A lone phenylalanine stands out among the aliphatic and polar side chains of a helical binding site on the target, a methyl-accepting chemotaxis protein from Burkholderiales. The binder is a 72-residue miniprotein with two helices joined by a loop.

Target sequence: TMDDIGRSARSIADITSVIESIAFQTNILALNAAVEAARAGEQGRGFAVVAAEVRSLAQRSASAAKDIKELIQVSVDQVGDGNRLVQLAGERMNEIDRSIGQVADIIGEISAASAEQSTGIDQVGRAVTQMDQVTQQNAALVEQAAAAATSLDEQAGRLRSAVSVFRLA

Starting binder: MKKKKKSKKYVKRRIKKFEKQFQKDFKKNMKKLRKIVRKNPENRLLQMLIVKFAIDFRKKVIEIFERGIKAA

Predicted starting complex, target first:
Amino acid sequence: TMDDIGRSARSIADITSVIESIAFQTNILALNAAVEAARAGEQGRGFAVVAAEVRSLAQRSASAAKDIKELIQVSVDQVGDGNRLVQLAGERMNEIDRSIGQVADIIGEISAASAEQSTGIDQVGRAVTQMDQVTQQNAALVEQAAAAATSLDEQAGRLRSAVSVFRLA
Amino acid sequence: MKKKKKSKKYVKRRIKKFEKQFQKDFKKNMKKLRKIVRKNPENRLLQMLIVKFAIDFRKKVIEIFERGIKAA
């Protein structure tokens, strides 16, 4: 049981490290976009807003991934409350999802102020379509995994007891 | 010479380039992520929730760039 929790925590820490890498690379890309937007002067103001919002999203996502990784490490060091670990990770993911929604809303307001069309989003759209196929496959895996969530919830309850030891001494 | 070419079309082209680079980087990291998931069958639900986060993050970043392209 302890060995299983340790291996699970390592796996999840590795996954969250990949998320940190994605967020870091996106942050750097957005910084470069912001520099280009600044050089475009007034023509680049909408681009600058986009770059800033992508950067903000990347920074918040990186922070949440780091928090999740730290919580996992602390919980593993204490004999376990796996239910609490899953709940905390889920809460951080929900915070990220809400932040993504807020950024999308802001961009939508900016888009409504412009009537420009054109263009070559076909190549981007094809790439998005390919990634949506992967998203559908992963969504199916999530549904299959939901059936396993109940048994993990019971095991996690035992981990919760260990984490609550902080009350006295 | 053409240093003042900051038209809406030029800005759109630069935004598309950044989005394309983002997708390339994301694809590389997703390959790493899938390898980790395949090697570690324990705790599958939590792994899939974290993978879903990555996919949702990509979706939103692309939405932001595409709305910026439309607005320019």

Every structure and binding effect described here is a computational prediction, not a measurement. Each step edits the template, meaning the best design so far, and is compared with it. Edited residues always belong to the binder, and the residues they touch belong to the target.

Problem: Loop residue Asn40 rests against target Ser11, and Phe65 in helix 2 against Val50 and Val54. What follows from Asn40→Asp with Phe65→Met?

Solution: Predicted affinity increases, and both edits enter the template. Asp40 adds a hydrogen bond to Ser11, while Met65 only grazes Val50. The pose shifts, bringing binder Ser7 and Tyr10 onto target Gln43. A carboxylate is a good partner for a serine hydroxyl, but neither edit can be credited alone.

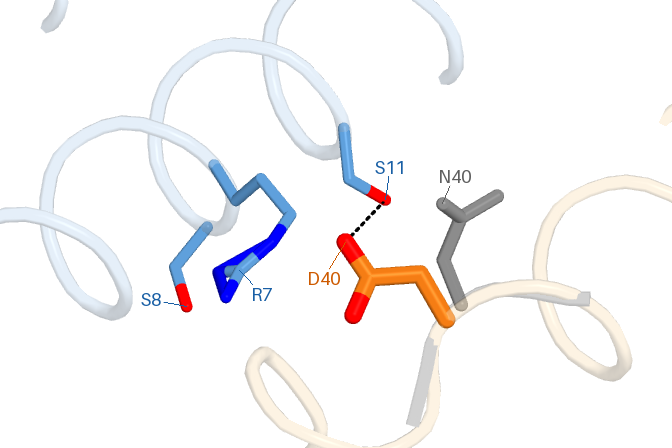
Asn40→Asp is overlaid near target Arg7, Ser8 and Ser11, with the old side chain gray, the new one orange and target residues blue. Only one of the repeated predictions is pictured each time, with dashes for its possible hydrogen bonds; the description keeps to bonds found in a majority of the models.

Problem: Arg14 in helix 1 forms a salt bridge with target Glu36 and leans on Phe47. Phe53 in helix 2 contacts Ile19, Ser61, Ile107 and Ile110. How do Arg14→Phe and Phe53→Arg fare together?

Solution: The modelled interface deteriorates sharply, and no reliable pose emerges. Losing the salt bridge and placing a charge among isoleucines are both plausible causes.

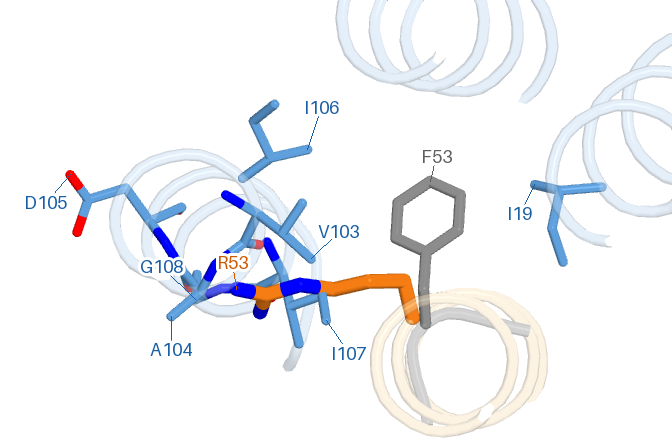
Phe53→Arg is overlaid near target Ile19, Val103, Ala104 and Ile107.

Problem: Leu45 in helix 2 just brushes target Ile100. What does Leu45→Glu do?

Solution: It is predicted to strengthen binding and is carried forward. The pose moves, but Glu45 finds no stable partner, so contacts do not explain the gain. A largely exposed position may simply suit a charged side chain.

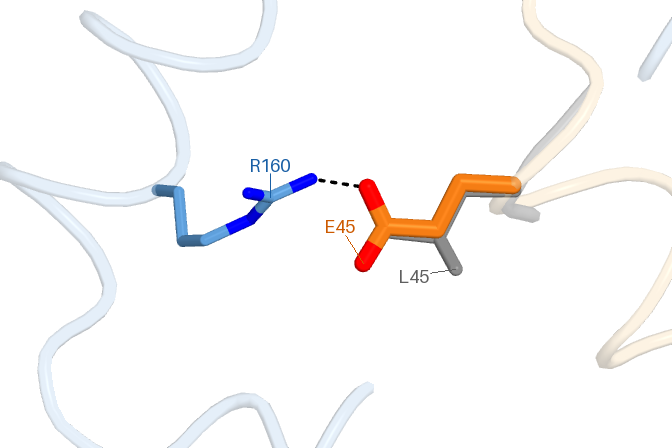
Leu45→Glu is overlaid near target Arg160.

Problem: Leu33 in helix 1 sits against target Ile15, and loop residue Glu42 against Leu152. What comes of Leu33→Ile with Glu42→Gly?

Solution: The modelled interface improves, and the template takes both edits. Ile33 reaches Val18 as well as Ile15, while Gly42 skims Ser8. In the shifted pose, the backbone of binder Asn43 hydrogen-bonds to Ser8. Isoleucine may fit the aliphatic patch better, glycine may let the loop settle, or both.

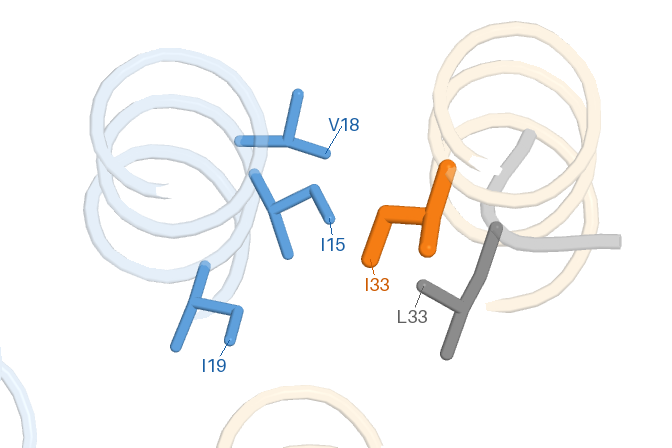
Leu33→Ile appears with target Ile15, Val18 and Ile19.

Problem: In helix 1, Ser7 hydrogen-bonds to the backbone of target Gln43, and Tyr10 lies against Ala40, Gln43 and Gly44. What is the effect of Ser7→Arg with Tyr10→Trp?

Solution: Predicted affinity is essentially unchanged, so the template stands. Arg7 touches Gln43 without the hydrogen bond, and Trp10 adds Phe47 to the tyrosine's contacts. The gain and loss may cancel, or both may be minor.

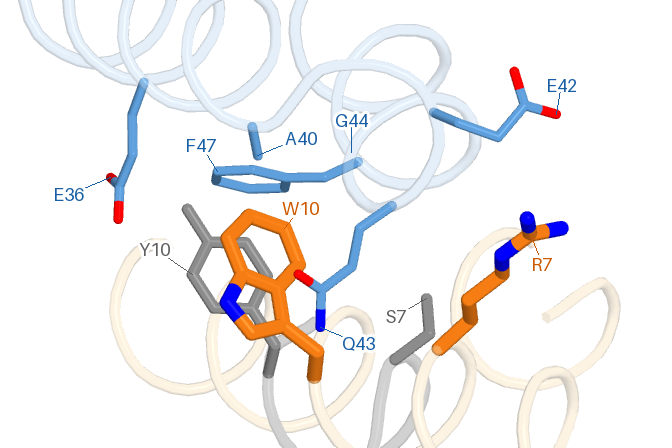
Tyr10→Trp and Ser7→Arg appear with target Ala40, Gln43, Gly44 and Phe47.

Problem: Gln47 in helix 2 hydrogen-bonds to target Ser11 and contacts Ile12 and Ile15. What if Gln47→Lys accompanies Ser7→Arg, which replaces the serine bonded to Gln43?

Solution: The modelled interface holds about level, and neither edit is kept. Arg7 again lacks the backbone bond. Lys47 preserves the bond to Ser11 and both isoleucine contacts, probably because it too has a polar tip on a long stem.

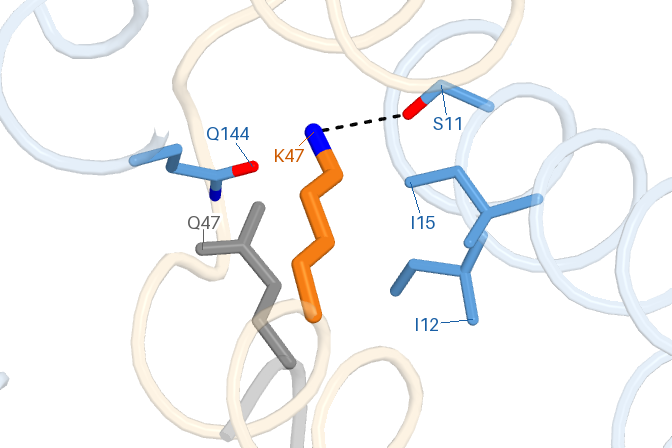
Gln47→Lys appears with target Ser11, Ile12, Ile15 and Gln144.

Problem: Ser7 bonds to target Gln43, and Ile33 nestles against Ile15 and Val18. How does the design respond to Ser7→Asn with Ile33→Phe?

Solution: The pair is predicted to weaken binding greatly. Asn7 loses the hydrogen bond. Phe33 keeps both partners, but the pose shifts, parting binder Asn29 from Val18 and binder Ile36 from Ser11. Since losing that bond was tolerated before, the bulky ring is the likelier cause.

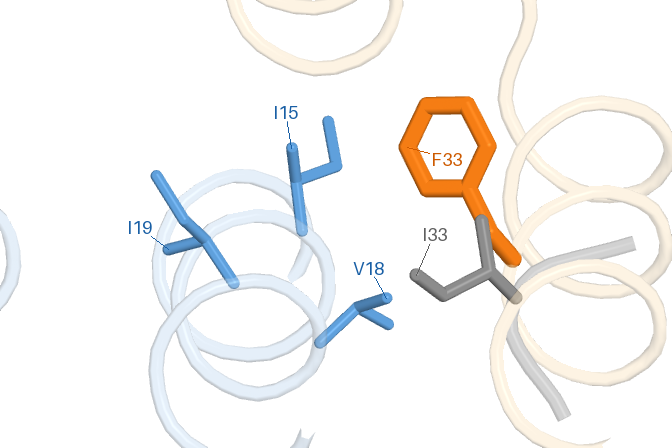
Ile33→Phe appears with target Ile15, Val18 and Ile19.

Problem: Gln47 bonds to target Ser11, and Val61 in helix 2 meets Val54. What do Gln47→Ile and Val61→Ala bring?

Solution: Predicted affinity decreases. Ile47 still touches Ile12 and Ile15 but cannot bond to Ser11, and Ala61 scarcely reaches Val54 and Leu57. Either the lost polar contact or the thinner packing could be responsible.

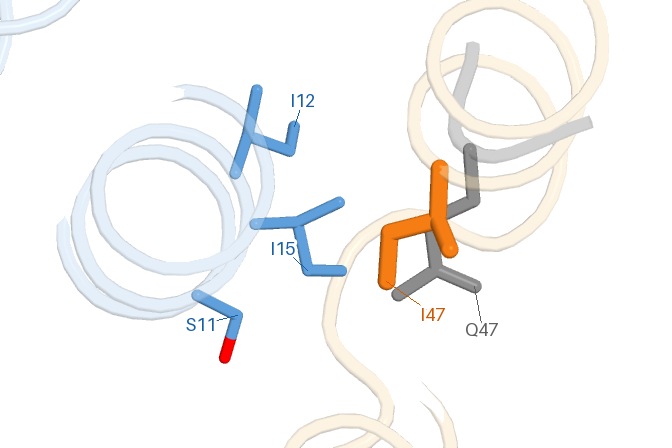
Gln47→Ile appears with target Ser11, Ile12 and Ile15.

Problem: Leu46 in helix 2 contacts target Ile12, Ile100 and Val103. What happens with Leu46→Ala?

Solution: Predicted binding stays about the same, and the template keeps leucine. Ala46 retains only Ile12, suggesting that the other two contacts add little or that the shifted pose compensates.

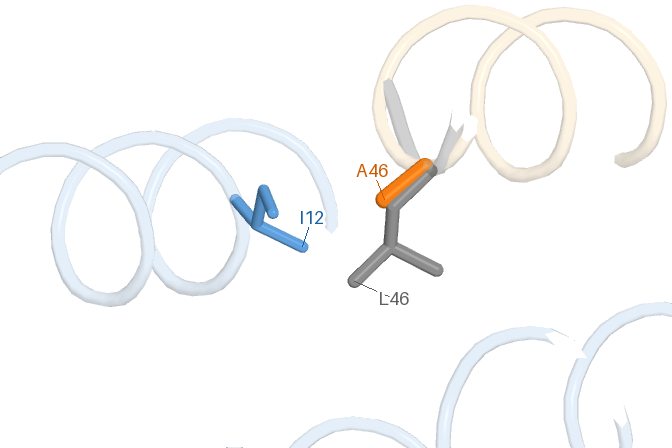
Leu46→Ala is overlaid near target Ile12.

Problem: Gln21 in helix 1 rests on target Leu29, and Arg67 in helix 2 forms a salt bridge with Glu53. What results from Gln21→Val with Arg67→Tyr?

Solution: There is no clear change in predicted affinity, and the edits are dropped. Val21 still meets Leu29, while Tyr67 lies against Ile121. The salt bridge appears replaceable, at least in this pairing.

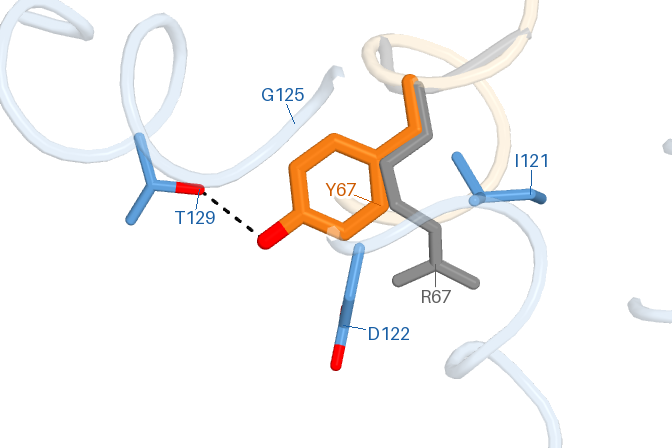
Arg67→Tyr is overlaid near target Ile121, Asp122, Gly125 and Thr129.

Problem: Lys6 in helix 1 grazes target Gln43, and Ile33 contacts Ile15 and Val18. Where do Lys6→Arg and Ile33→Leu lead?

Solution: The modelled interface deteriorates. Arg6 remains peripheral, while Leu33 loses Val18, as does binder Lys32. This supports a preference for isoleucine at position 33, though the edit is not isolated.

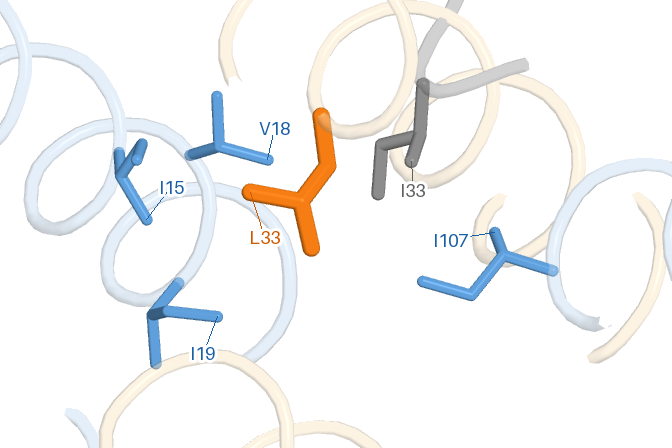
Ile33→Leu appears with target Ile15, Val18, Ile19 and Ile107.

Problem: Binder Ile15 in helix 1 lies against target Phe47 and Val50, and Met65 brushes Val50. What follows from Ile15→Leu with Met65→Asn?

Solution: Predicted affinity decreases steeply, with no dependable pose. Leucine's different branching may fit poorly against Phe47, or asparagine, polar and less suited to helices, may unsettle helix 2.

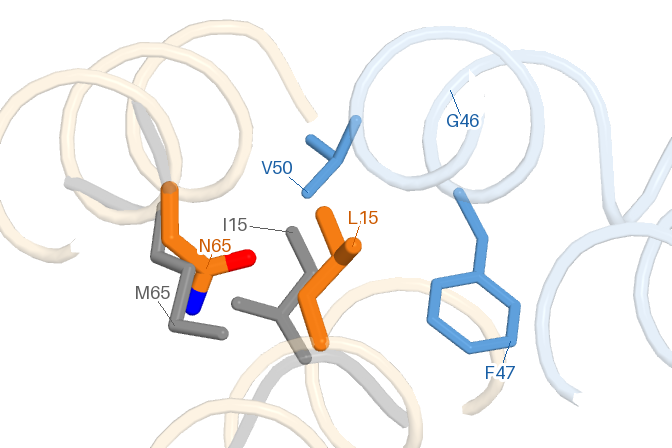
Ile15→Leu and Met65→Asn are overlaid near target Gly46, Phe47 and Val50.

Problem: Loop residue Asn43 hydrogen-bonds through its backbone to target Ser8. What does Asn43→Gly do?

Solution: This edit is predicted to weaken binding. Gly43 makes only glancing contact with Ser8 and Ile12, and binder Asp40 leaves target Arg7. Although the lost bond uses the backbone, the asparagine side chain probably helps hold the loop in position to form it.

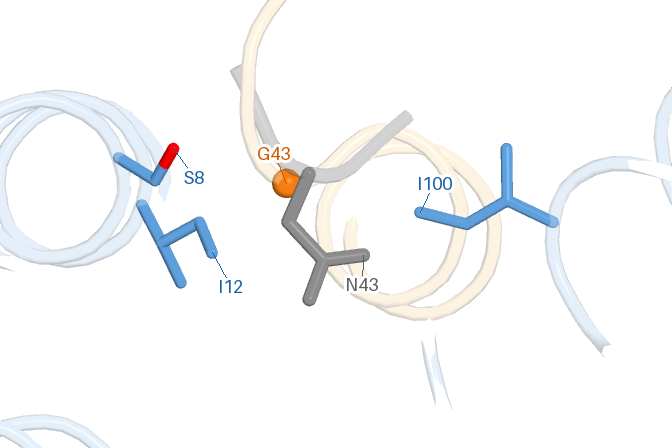
Asn43→Gly is overlaid near target Ser8, Ile12 and Ile100.

Problem: Val11 in helix 1 touches target Gly46 and Phe47. How does Val11→Thr fare?

Solution: The modelled interface is about as good as before, and valine stays. Thr11 keeps Gly46 but loses Phe47. Its similar shape probably suffices at this edge of the site.

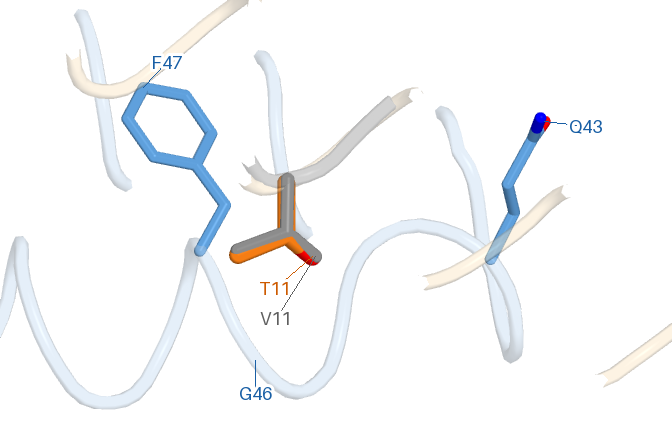
Val11→Thr is overlaid near target Gln43, Gly46 and Phe47.

Problem: Binder Ile15 contacts target Phe47 and Val50, while binder Ile33 contacts target Ile15 and Val18. What comes of Ile15→Leu with Ile33→Glu?

Solution: A large decrease in affinity is predicted, and the pose becomes uncertain. A carboxylate is a poor match for an aliphatic patch, but Ile15→Leu also features in an earlier steep decline, so either edit could be the cause.

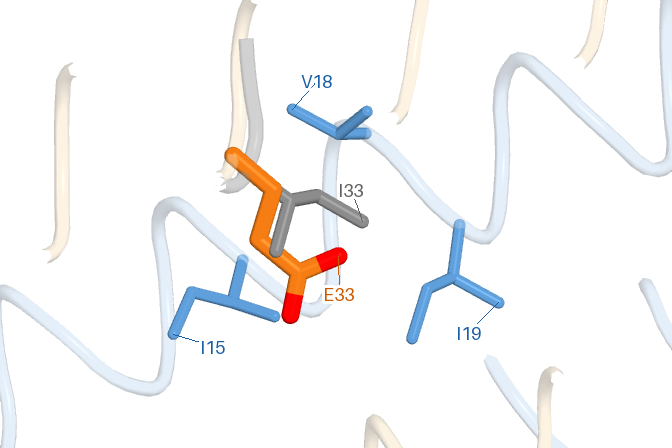
Ile33→Glu is overlaid near target Ile15, Val18 and Ile19.

Problem: Phe26 in helix 1 rests against target Ile22. What is the effect of Phe26→Leu?

Solution: The modelled interface deteriorates severely, leaving no trustworthy pose. This edit acts alone, so the phenylalanine matters more than its one partner suggests. Its ring may fill space that leucine cannot, or brace the binder's two helices.

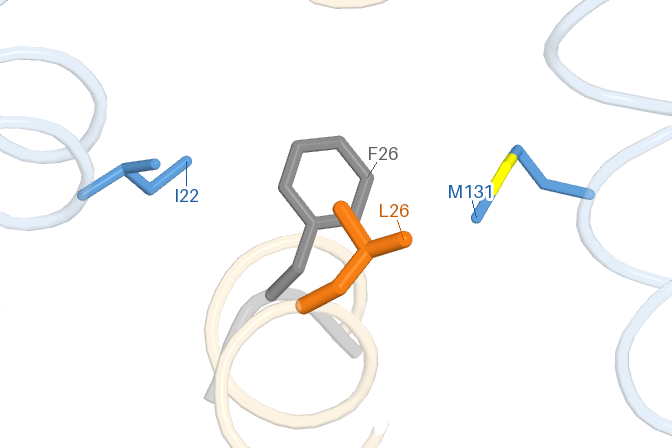
Phe26→Leu is overlaid near target Ile22 and Met131.

The best design overall is the template from step 4, carrying Leu33→Ile, Asn40→Asp, Glu42→Gly, Leu45→Glu and Phe65→Met. Its predicted binding is far better than the starting binder's, and its interface is modelled with confidence.

Final binder: MKKKKKSKKYVKRRIKKFEKQFQKDFKKNMKKIRKIVRKDPGNRELQMLIVKFAIDFRKKVIEIMERGIKAA

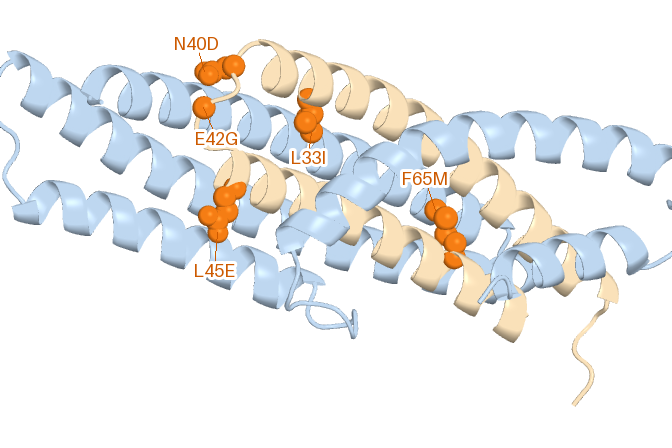
The final complex shows the target in pale blue, the binder in pale orange and the changed side chains as orange spheres.

The predictions favor a binder that covers the target's long hydrophobic stripe, from Ile12, Ile15, Ile19 and Ile22 to Phe47, Val50 and Val54, with closely fitted nonpolar side chains. The clearest case is binder Phe26 against target Ile22. Paired edits also point to isoleucine at binder positions 33 and 15 and to phenylalanine at 53. Binder Phe18 and Phe57 make broad contacts but are untested.

Around that stripe, the predictions favor polar partners: glutamine or lysine at binder position 47 for target Ser11, asparagine at 43 to present the loop to Ser8, and probably arginine at 14 for Glu36. The loop does well with Asp40 and Gly42, and position 45 prefers glutamate to leucine. Binder positions 7, 10, 11, 21, 46 and 67 offer some latitude. The changes to avoid are leucine at 26, glycine at 43 and, on less direct evidence, leucine at 15, extra bulk at 33, or a charge at 33 or 53.